# Shaping a nanobody against a MarR family regulator

A phenylalanine on one of the target's helices offers a binder a flat, oily ring to lean on. Around it lie more hydrophobic side chains, several charged ones and a short, largely charged loop. The target is a DNA-binding MarR family transcriptional regulator from the Terrabacteria group, possibly one domain of it, and the binder is a nanobody. Every structure and binding effect here is computed, and none is measured.

Target: MDRTDKEEFIFGSILLLSNKLQIMGDRILPDLTLKQWFLLLVISKMDADEKSVNTISSFIGSTRQNVKKMLIHLESKGFILIHKSQKDSRALNVELTKKSYQYFIDNANNAAQRVNSLFSDFSDKEIDTVKDFLEKFHGCVETYNGEDISNE

Starting nanobody: QVQLVESGGGSVQAGGSLRLSCAASGYTSSIDAMAWFRQAPGKGDERVAVILNLFGLTNYADSVKGRFTISQDNAKNTVYLQMNSLKPEDTALYYCASRDSKYETNKKTNWGQGTQVTVSS

The predicted pose of the binder on its target:
Amino acid sequence: MDRTDKEEFIFGSILLLSNKLQIMGDRILPDLTLKQWFLLLVISKMDADEKSVNTISSFIGSTRQNVKKMLIHLESKGFILIHKSQKDSRALNVELTKKSYQYFIDNANNAAQRVNSLFSDFSDKEIDTVKDFLEKFHGCVETYNGEDISNE
Amino acid sequence: QVQLVESGGGSVQAGGSLRLSCAASGYTSSIDAMAWFRQAPGKGDERVAVILNLFGLTNYADSVKGRFTISQDNAKNTVYLQMNSLKPEDTALYYCASRDSKYETNKKTNWGQGTQVTVSS
């Protein structure tokens, strides 16, 4: 394989594995899909004054409409509370409920054990190398998207 | 006792680059997020960049998008701000902030004292 073939393999494998990991995560997590769990994790890390649909959308790289749909579903399950601003009917504020924090506590060890078993055949050096690669690649993708906007 | 110490500020000409560092110490729990703020003379605080302790997810103010990059080194508990293509309007006191994590509703925000960045035309 030449370098271009390897680069294309990496690109395609990330897309394919994202789908397969989503199916796996949906089976493992009680009451939530993997995407719903990830959305709650992102919200849990944000400052209170940042928990708007626009900011959440920016962090996860999803459309505002898609994020809003997921948030409404999470509210129906009791994981979040959604509030509208009286001064701006388009502004949505999100709060995690006690159910969400309890969910993180109840499922932290099981999730960690499942991830650990996926990687049990890899050396620490392989893990470090891939982690560093993914960090750099994420930055390259962000820069590429920013350059297109700035250069246009 | 949580302490945040910034470094890397200074004076540069327009179009130049600087790299700021923020070292965090004294945490008893994990950190949820780290951020860079700036305060220009006569202006309010602006949150210029945020990095979550979740796969390195980032968010930037529109005024710096494409020019500034936030990153972190978890082994050293340090967050960085790479500032490229600096403009005179980037002149400000830059300071970092962090939020503690314990999967609780009551999260504490910690603030650094700041490092001055001056960009001359």

Numbering is sequential along each chain and follows no antibody scheme. That phenylalanine is target Phe59, met at the start by Val50, Leu52 and Asn59 of the binder's CDR2. Binder Leu54, Phe55 and Leu57 gather at target Phe38, while binder Asp32 and Arg99 form salt bridges with target Lys45 and Asp47, respectively. All mutations are in the binder, and each design is built on and compared with the running best.

## Asp32→Glu and Asn106→Lys

What happens when an acid in CDR1 grows longer and CDR3 gains a positive charge?

Prediction: Asp32→Glu with Asn106→Lys is expected to be harmful. Binder Asp32 starts in a salt bridge with target Lys45, and binder Asn106 has no lasting contact. The variant cannot be placed reliably on the target, so contacts do not explain the loss. The starting design remains the running best.

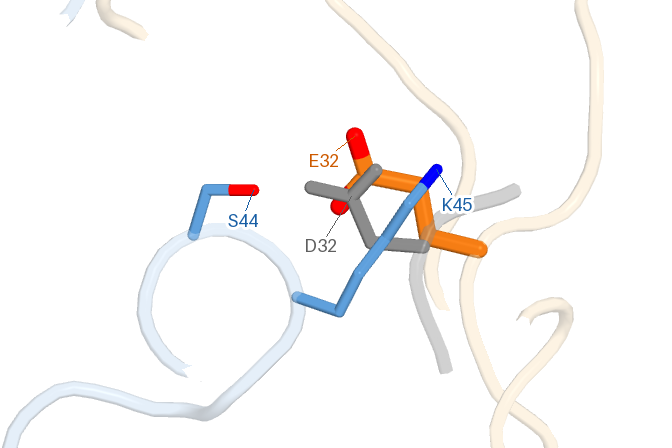
Asp32→Glu near target Ser44 and Lys45, with the old side chain gray, the new one orange and target residues blue. Each close-up shows one of several predicted models, with close polar atoms joined by dashes; the discussion ignores those that don't recur across predictions.

## Thr58→Val and Lys107→Gly

How does the complex respond to losing a hydroxyl in CDR2 and a whole side chain in CDR3?

Prediction: Thr58→Val and Lys107→Gly should be harmless, with no real gain. Binder Thr58 only grazes target Phe59, whereas valine rests against target Glu142. Glycine gives up the hydrogen bond from binder Lys107 to the backbone of target Ser44. The changes may offset each other, or both may be minor. Neither is kept.

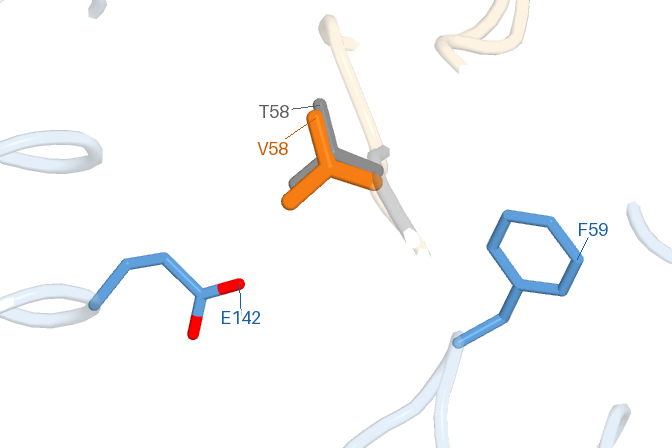
Thr58→Val with target Phe59 and Glu142.

## Ser101→Ala and Lys108→Tyr

What if CDR3 trades a serine for alanine and a lysine for an aromatic ring?

Prediction: Ser101→Ala with Lys108→Tyr is modelled to stabilize the complex. Binder Lys108 has no steady partner, but tyrosine lies against target Asp47 and hydrogen-bonds to it, a natural role for a ring carrying a hydroxyl. Alanine loses only a faint touch on target Lys45.

The pose also shifts. Binder Arg47 gains a salt bridge to target Asp47, binder Leu54 reaches target Lys45, and binder Leu57 reaches target Val42, while binder Asp32 loses its salt bridge. The tyrosine is a plausible cause of the gain, though it is not tested alone. This design becomes the running best.

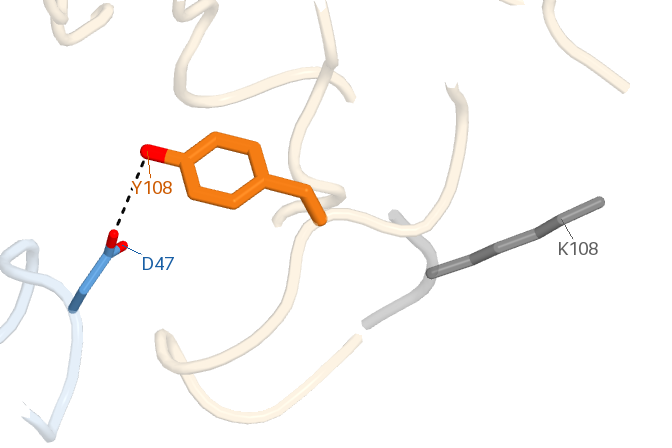
Lys108→Tyr beside target Asp47, with the old binder laid onto the new pose.

## Leu54→Tyr and Leu57→Ala

What follows when one CDR2 leucine grows and another shrinks?

Prediction: Leu54→Tyr and Leu57→Ala are expected to destabilize the complex severely. Binder Leu54 sits against target Leu41, Val42 and Lys45, and binder Leu57 against target Val42 and Phe59. No dependable pose survives. A rigid ring may crowd the first spot, and alanine may leave the second underfilled. Both leucines stay.

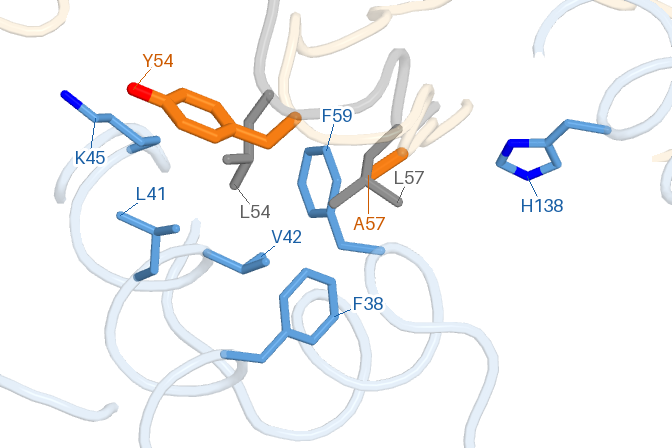
Leu54→Tyr and Leu57→Ala among target Phe38, Leu41, Val42, Lys45 and Phe59.

## Leu57→Asn and Asn59→His

How does CDR2 fare with an amide at position 57 and an imidazole at 59?

Prediction: The computed effect of Leu57→Asn with Asn59→His is very harmful. Both original residues lean on target Phe59, and the variant has no trustworthy pose. Asparagine probably covers a hydrophobic surface less well than leucine, and histidine may be too bulky for its place. The running best is unchanged.

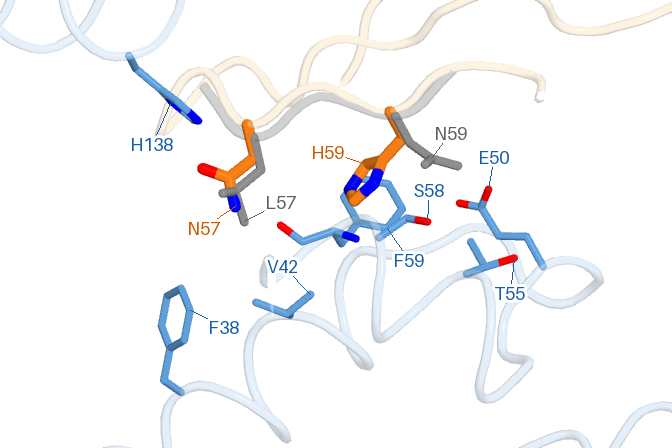
Leu57→Asn and Asn59→His near target Val42, Ser58 and Phe59, with the variant laid onto the earlier pose.

## Asn59→Arg and Tyr108→Phe

What comes of a long cation in CDR2 and one hydroxyl fewer in CDR3?

Prediction: Asn59→Arg with Tyr108→Phe is predicted to destabilize the complex greatly. Arginine replaces a compact neighbor of target Phe59, and phenylalanine cannot make the tyrosine's hydrogen bond to target Asp47. With no clear pose to inspect, either could be responsible. Both are dropped.

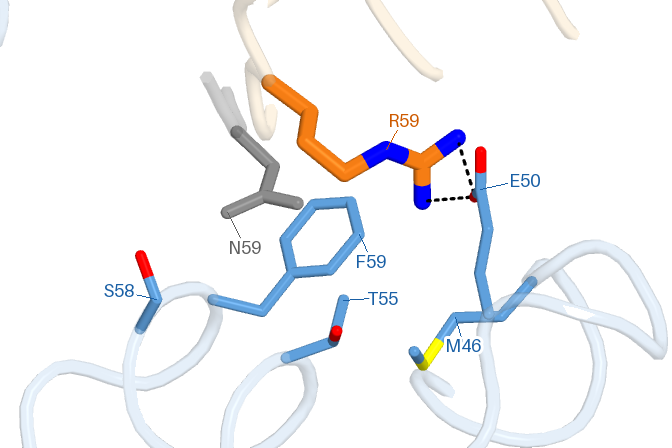
Asn59→Arg near target Glu50, Thr55, Ser58 and Phe59.

## Leu52→Gly and Leu54→Phe

What if CDR2 sheds one side chain and gains a ring two residues along?

Prediction: Together, Leu52→Gly and Leu54→Phe are expected to be highly harmful. Glycine removes binder Leu52's contact with target Phe59 and may loosen the loop. Phenylalanine keeps position 54 hydrophobic but changes the shape facing target Leu41 and Val42. The variant finds no convincing pose and is set aside.

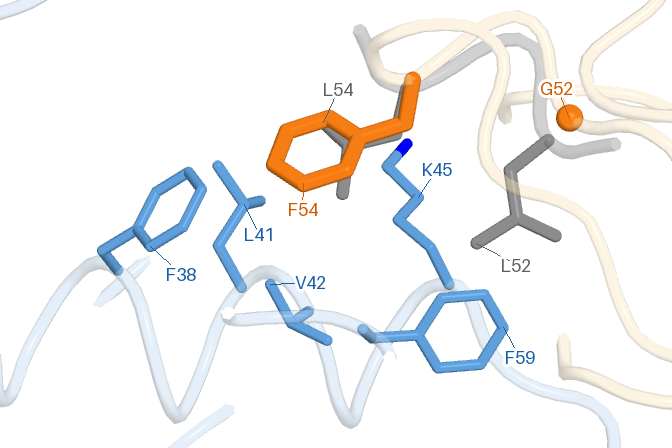
Leu52→Gly and Leu54→Phe with target Phe38, Leu41, Val42, Lys45 and Phe59.

## Leu54→Trp and Thr105→Tyr

What do large aromatics do in CDR2 and CDR3 at once?

Prediction: Leu54→Trp and Thr105→Tyr are modelled to destabilize the complex sharply, and neither is kept. Binder Thr105 has no steady target contact in the running best, so suspicion falls on replacing Leu54 beside target Leu41, Val42 and Lys45. Every aromatic tried there leaves the pose uncertain, which suggests a need for leucine's shape, although each comes with a second mutation.

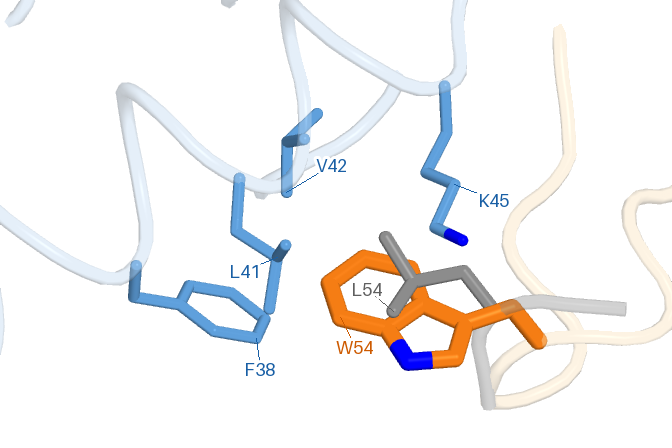
Leu54→Trp against target Phe38, Leu41, Val42 and Lys45.

## Phe55→Tyr and Leu57→Ile

What is the effect of adding a hydroxyl and moving a methyl branch in CDR2?

Prediction: Phe55→Tyr with Leu57→Ile comes out as harmless in the computation, but no better. Binder Tyr55 keeps the ring contact with target Phe38, and its backbone hydrogen-bonds to target His138. Isoleucine holds on to target Phe59 but lets go of Val42. Preserving size and hydrophobic bulk seems to preserve the fit. The running best stands.

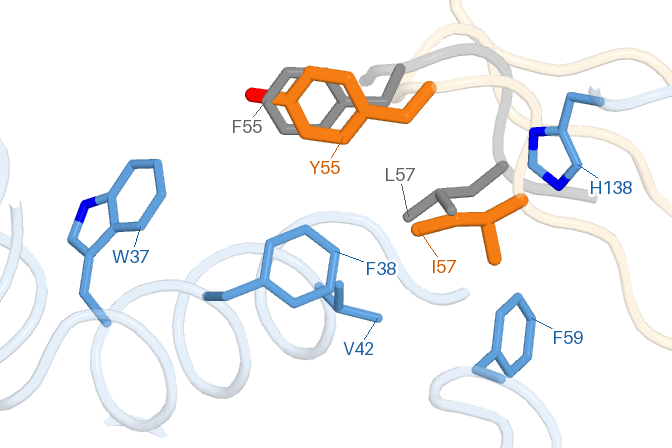
Phe55→Tyr and Leu57→Ile near target Phe38, Val42, Phe59 and His138.

## Asn59→Ile and Tyr108→Phe

Where does it lead if both positions become purely hydrophobic?

Prediction: Asn59→Ile and Tyr108→Phe are expected to do great harm. Isoleucine might seem a good neighbor for target Phe59, yet no reliable pose emerges. As before, phenylalanine lacks the hydroxyl that bonds to target Asp47. Since Tyr108→Phe is always paired with a change at binder position 59, their effects cannot be separated. Asn59 and Tyr108 stay.

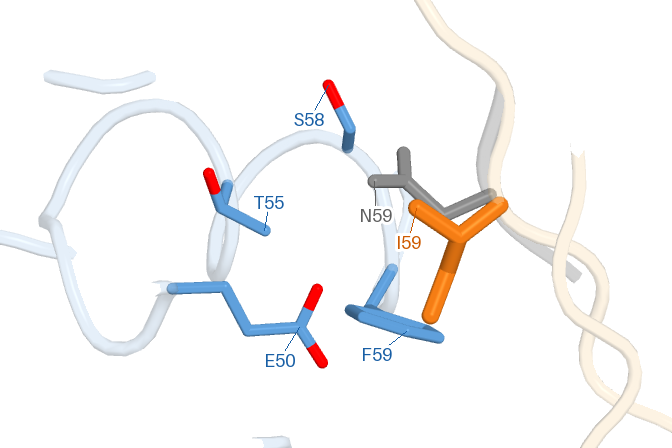
Asn59→Ile near target Thr55, Ser58 and Phe59, with the variant laid onto the earlier pose.

## Asp32→Glu and Thr58→Arg

What happens with a longer acid in CDR1 and an arginine in CDR2?

Prediction: Asp32→Glu with Thr58→Arg is computed to be helpful. Since the pose shifted, binder Asp32 has scarcely reached target Lys45, and glutamate, one carbon longer, restores the salt bridge. Binder Arg58 exchanges threonine's glancing contact with target Phe59 for contacts with target His138 and Glu142, where a positive charge should be welcome.

Asp32→Glu also appears in the first design, so its value may depend on the pose or the accompanying mutation. Both mutations enter the running best.

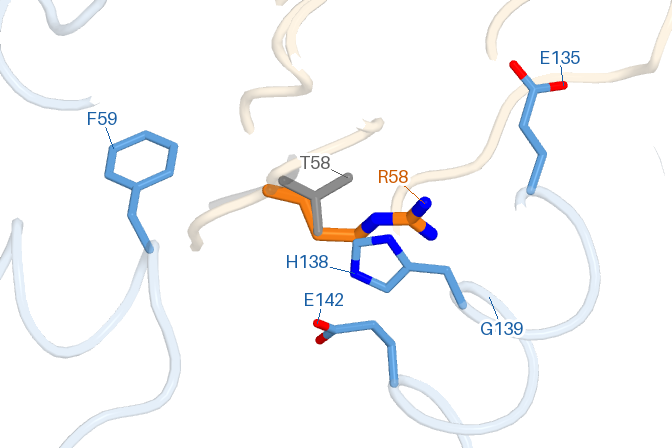
Thr58→Arg with target Phe59, His138 and Glu142.

## Gly56→Arg and Leu57→Ile

What does CDR2 make of an arginine in place of glycine, with isoleucine next door?

Prediction: Gly56→Arg and Leu57→Ile are expected to stabilize the complex. Binder Gly56 only brushes target His138, but arginine forms a salt bridge with target Glu135, despite the like charge of nearby target Lys131. Isoleucine again keeps target Phe59 and loses Val42. Elsewhere, binder Asn59 gains a hydrogen bond to target Ser58, and binder Asn106 bonds to the backbone of target Ser44 and Met46.

Leu57→Ile brings no gain in its earlier pairing, which points to the arginine without proving it. This is the new running best.

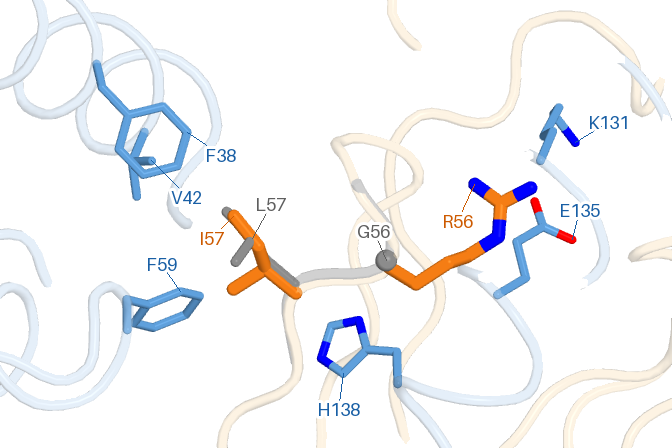
Gly56→Arg and Leu57→Ile near target Val42, Phe59, Lys131, Glu135 and His138.

## Leu54→Ile and Arg56→Val

How do two side chains that branch close to the backbone behave in CDR2?

Prediction: Leu54→Ile with Arg56→Val is modelled as strongly harmful. Isoleucine retains target Leu41 but loses Val42 and Lys45. Valine still touches target Glu135 but cannot form the salt bridge, and binder Lys107 slips off target Ala48. Escaping the charge of target Lys131 apparently does not repay these losses. Both mutations are discarded.

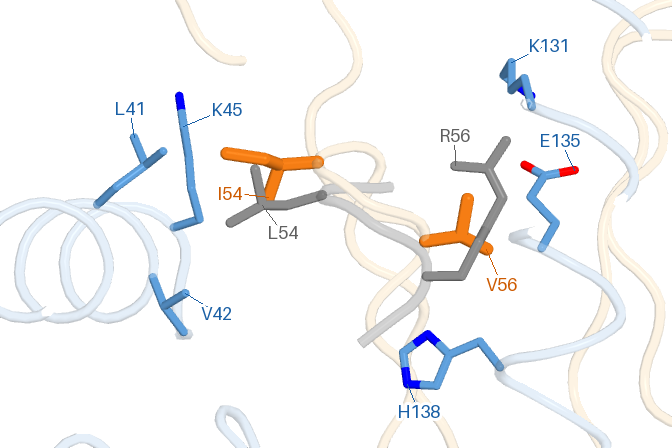
Leu54→Ile and Arg56→Val with target Leu41, Val42, Lys45, Lys131 and Glu135.

## Ser29→Asp and Asn106→Lys

What changes with a new negative charge in CDR1 and a positive one in CDR3?

Prediction: Ser29→Asp and Asn106→Lys should leave the complex about as stable as before. Binder position 29 has no steady contact either way. Lysine loses asparagine's hydrogen bonds to the backbone of target Ser44 and Met46, but keeps the contacts with target Asp47 and Ala48, including a backbone-to-backbone bond with Ala48. The lost bonds may be dispensable, or offset by a positive charge near Asp47. Neither mutation is adopted.

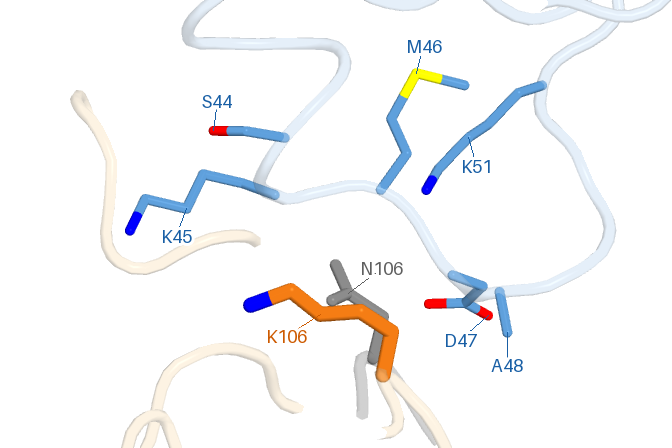
Asn106→Lys along target Ser44, Met46, Asp47 and Ala48.

## Arg58→Leu and Arg99→Gln

What results when an arginine in CDR2 and another in CDR3 turn neutral?

Prediction: Arg58→Leu and Arg99→Gln are expected to destabilize the complex heavily. Leucine touches target His138 but loses arginine's hydrogen bond to it and the contact with target Glu142. Glutamine reduces the salt bridge with target Asp47 to a hydrogen bond and releases the backbone of target Lys45. Binder Phe55 and Asn106 lose hydrogen bonds too, and new contacts from binder Ile57 and Tyr60 do not appear to compensate. Both arginines stay.

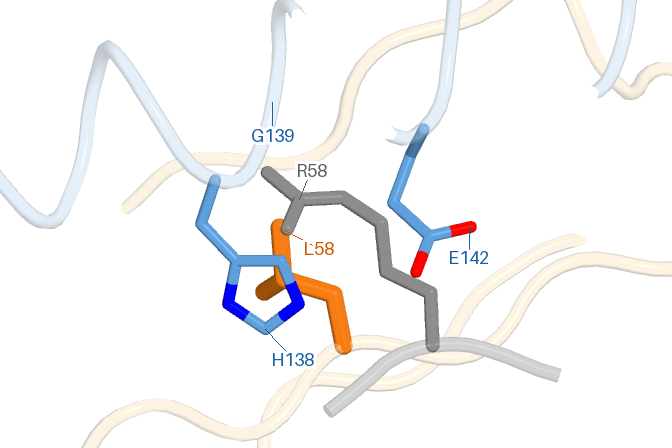
Arg58→Leu beside target His138, Gly139 and Glu142.

## The overall best design

The best design carries Asp32→Glu, Gly56→Arg, Leu57→Ile, Thr58→Arg, Ser101→Ala and Lys108→Tyr. It is predicted to form a far more stable complex than the starting nanobody, with moderate confidence in the interface.

Final nanobody: QVQLVESGGGSVQAGGSLRLSCAASGYTSSIEAMAWFRQAPGKGDERVAVILNLFRIRNYADSVKGRFTISQDNAKNTVYLQMNSLKPEDTALYYCASRDAKYETNKYTNWGQGTQVTVSS

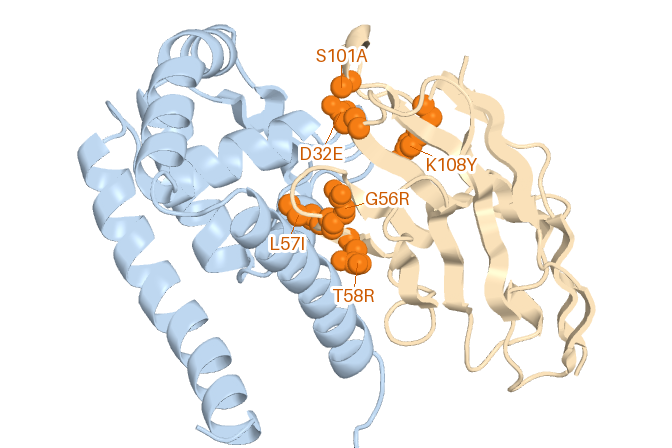
The whole final complex, with the target pale blue, the binder pale orange and side chains that differ from the start as orange spheres.

## What does this target want from a binder?

The predictions favor a closely fitted hydrophobic center in CDR2. Binder Leu54 meets target Leu41, Val42 and Lys45, and an aromatic at 55 meets target Phe38. Binder Val50, Leu52, a leucine or isoleucine at 57, and the compact, polar Asn59 surround target Phe59.

Around that center, they favor long charged side chains and hydrogen bond donors. Binder Glu32 pairs with target Lys45, binder Arg56 with target Glu135, and binder Arg58 with target His138 and Glu142. Target Asp47 draws binder Arg47, Arg99 and the hydroxyl-bearing Tyr108.

They disfavor designs that replace Leu54, even with isoleucine, shrink position 52 or 57, make 57 polar, replace Asn59, remove the Tyr108 hydroxyl or neutralize the arginines at 56, 58 and 99. Because every mutation comes paired with another, each of these preferences is an inference about a single position drawn from a joint result.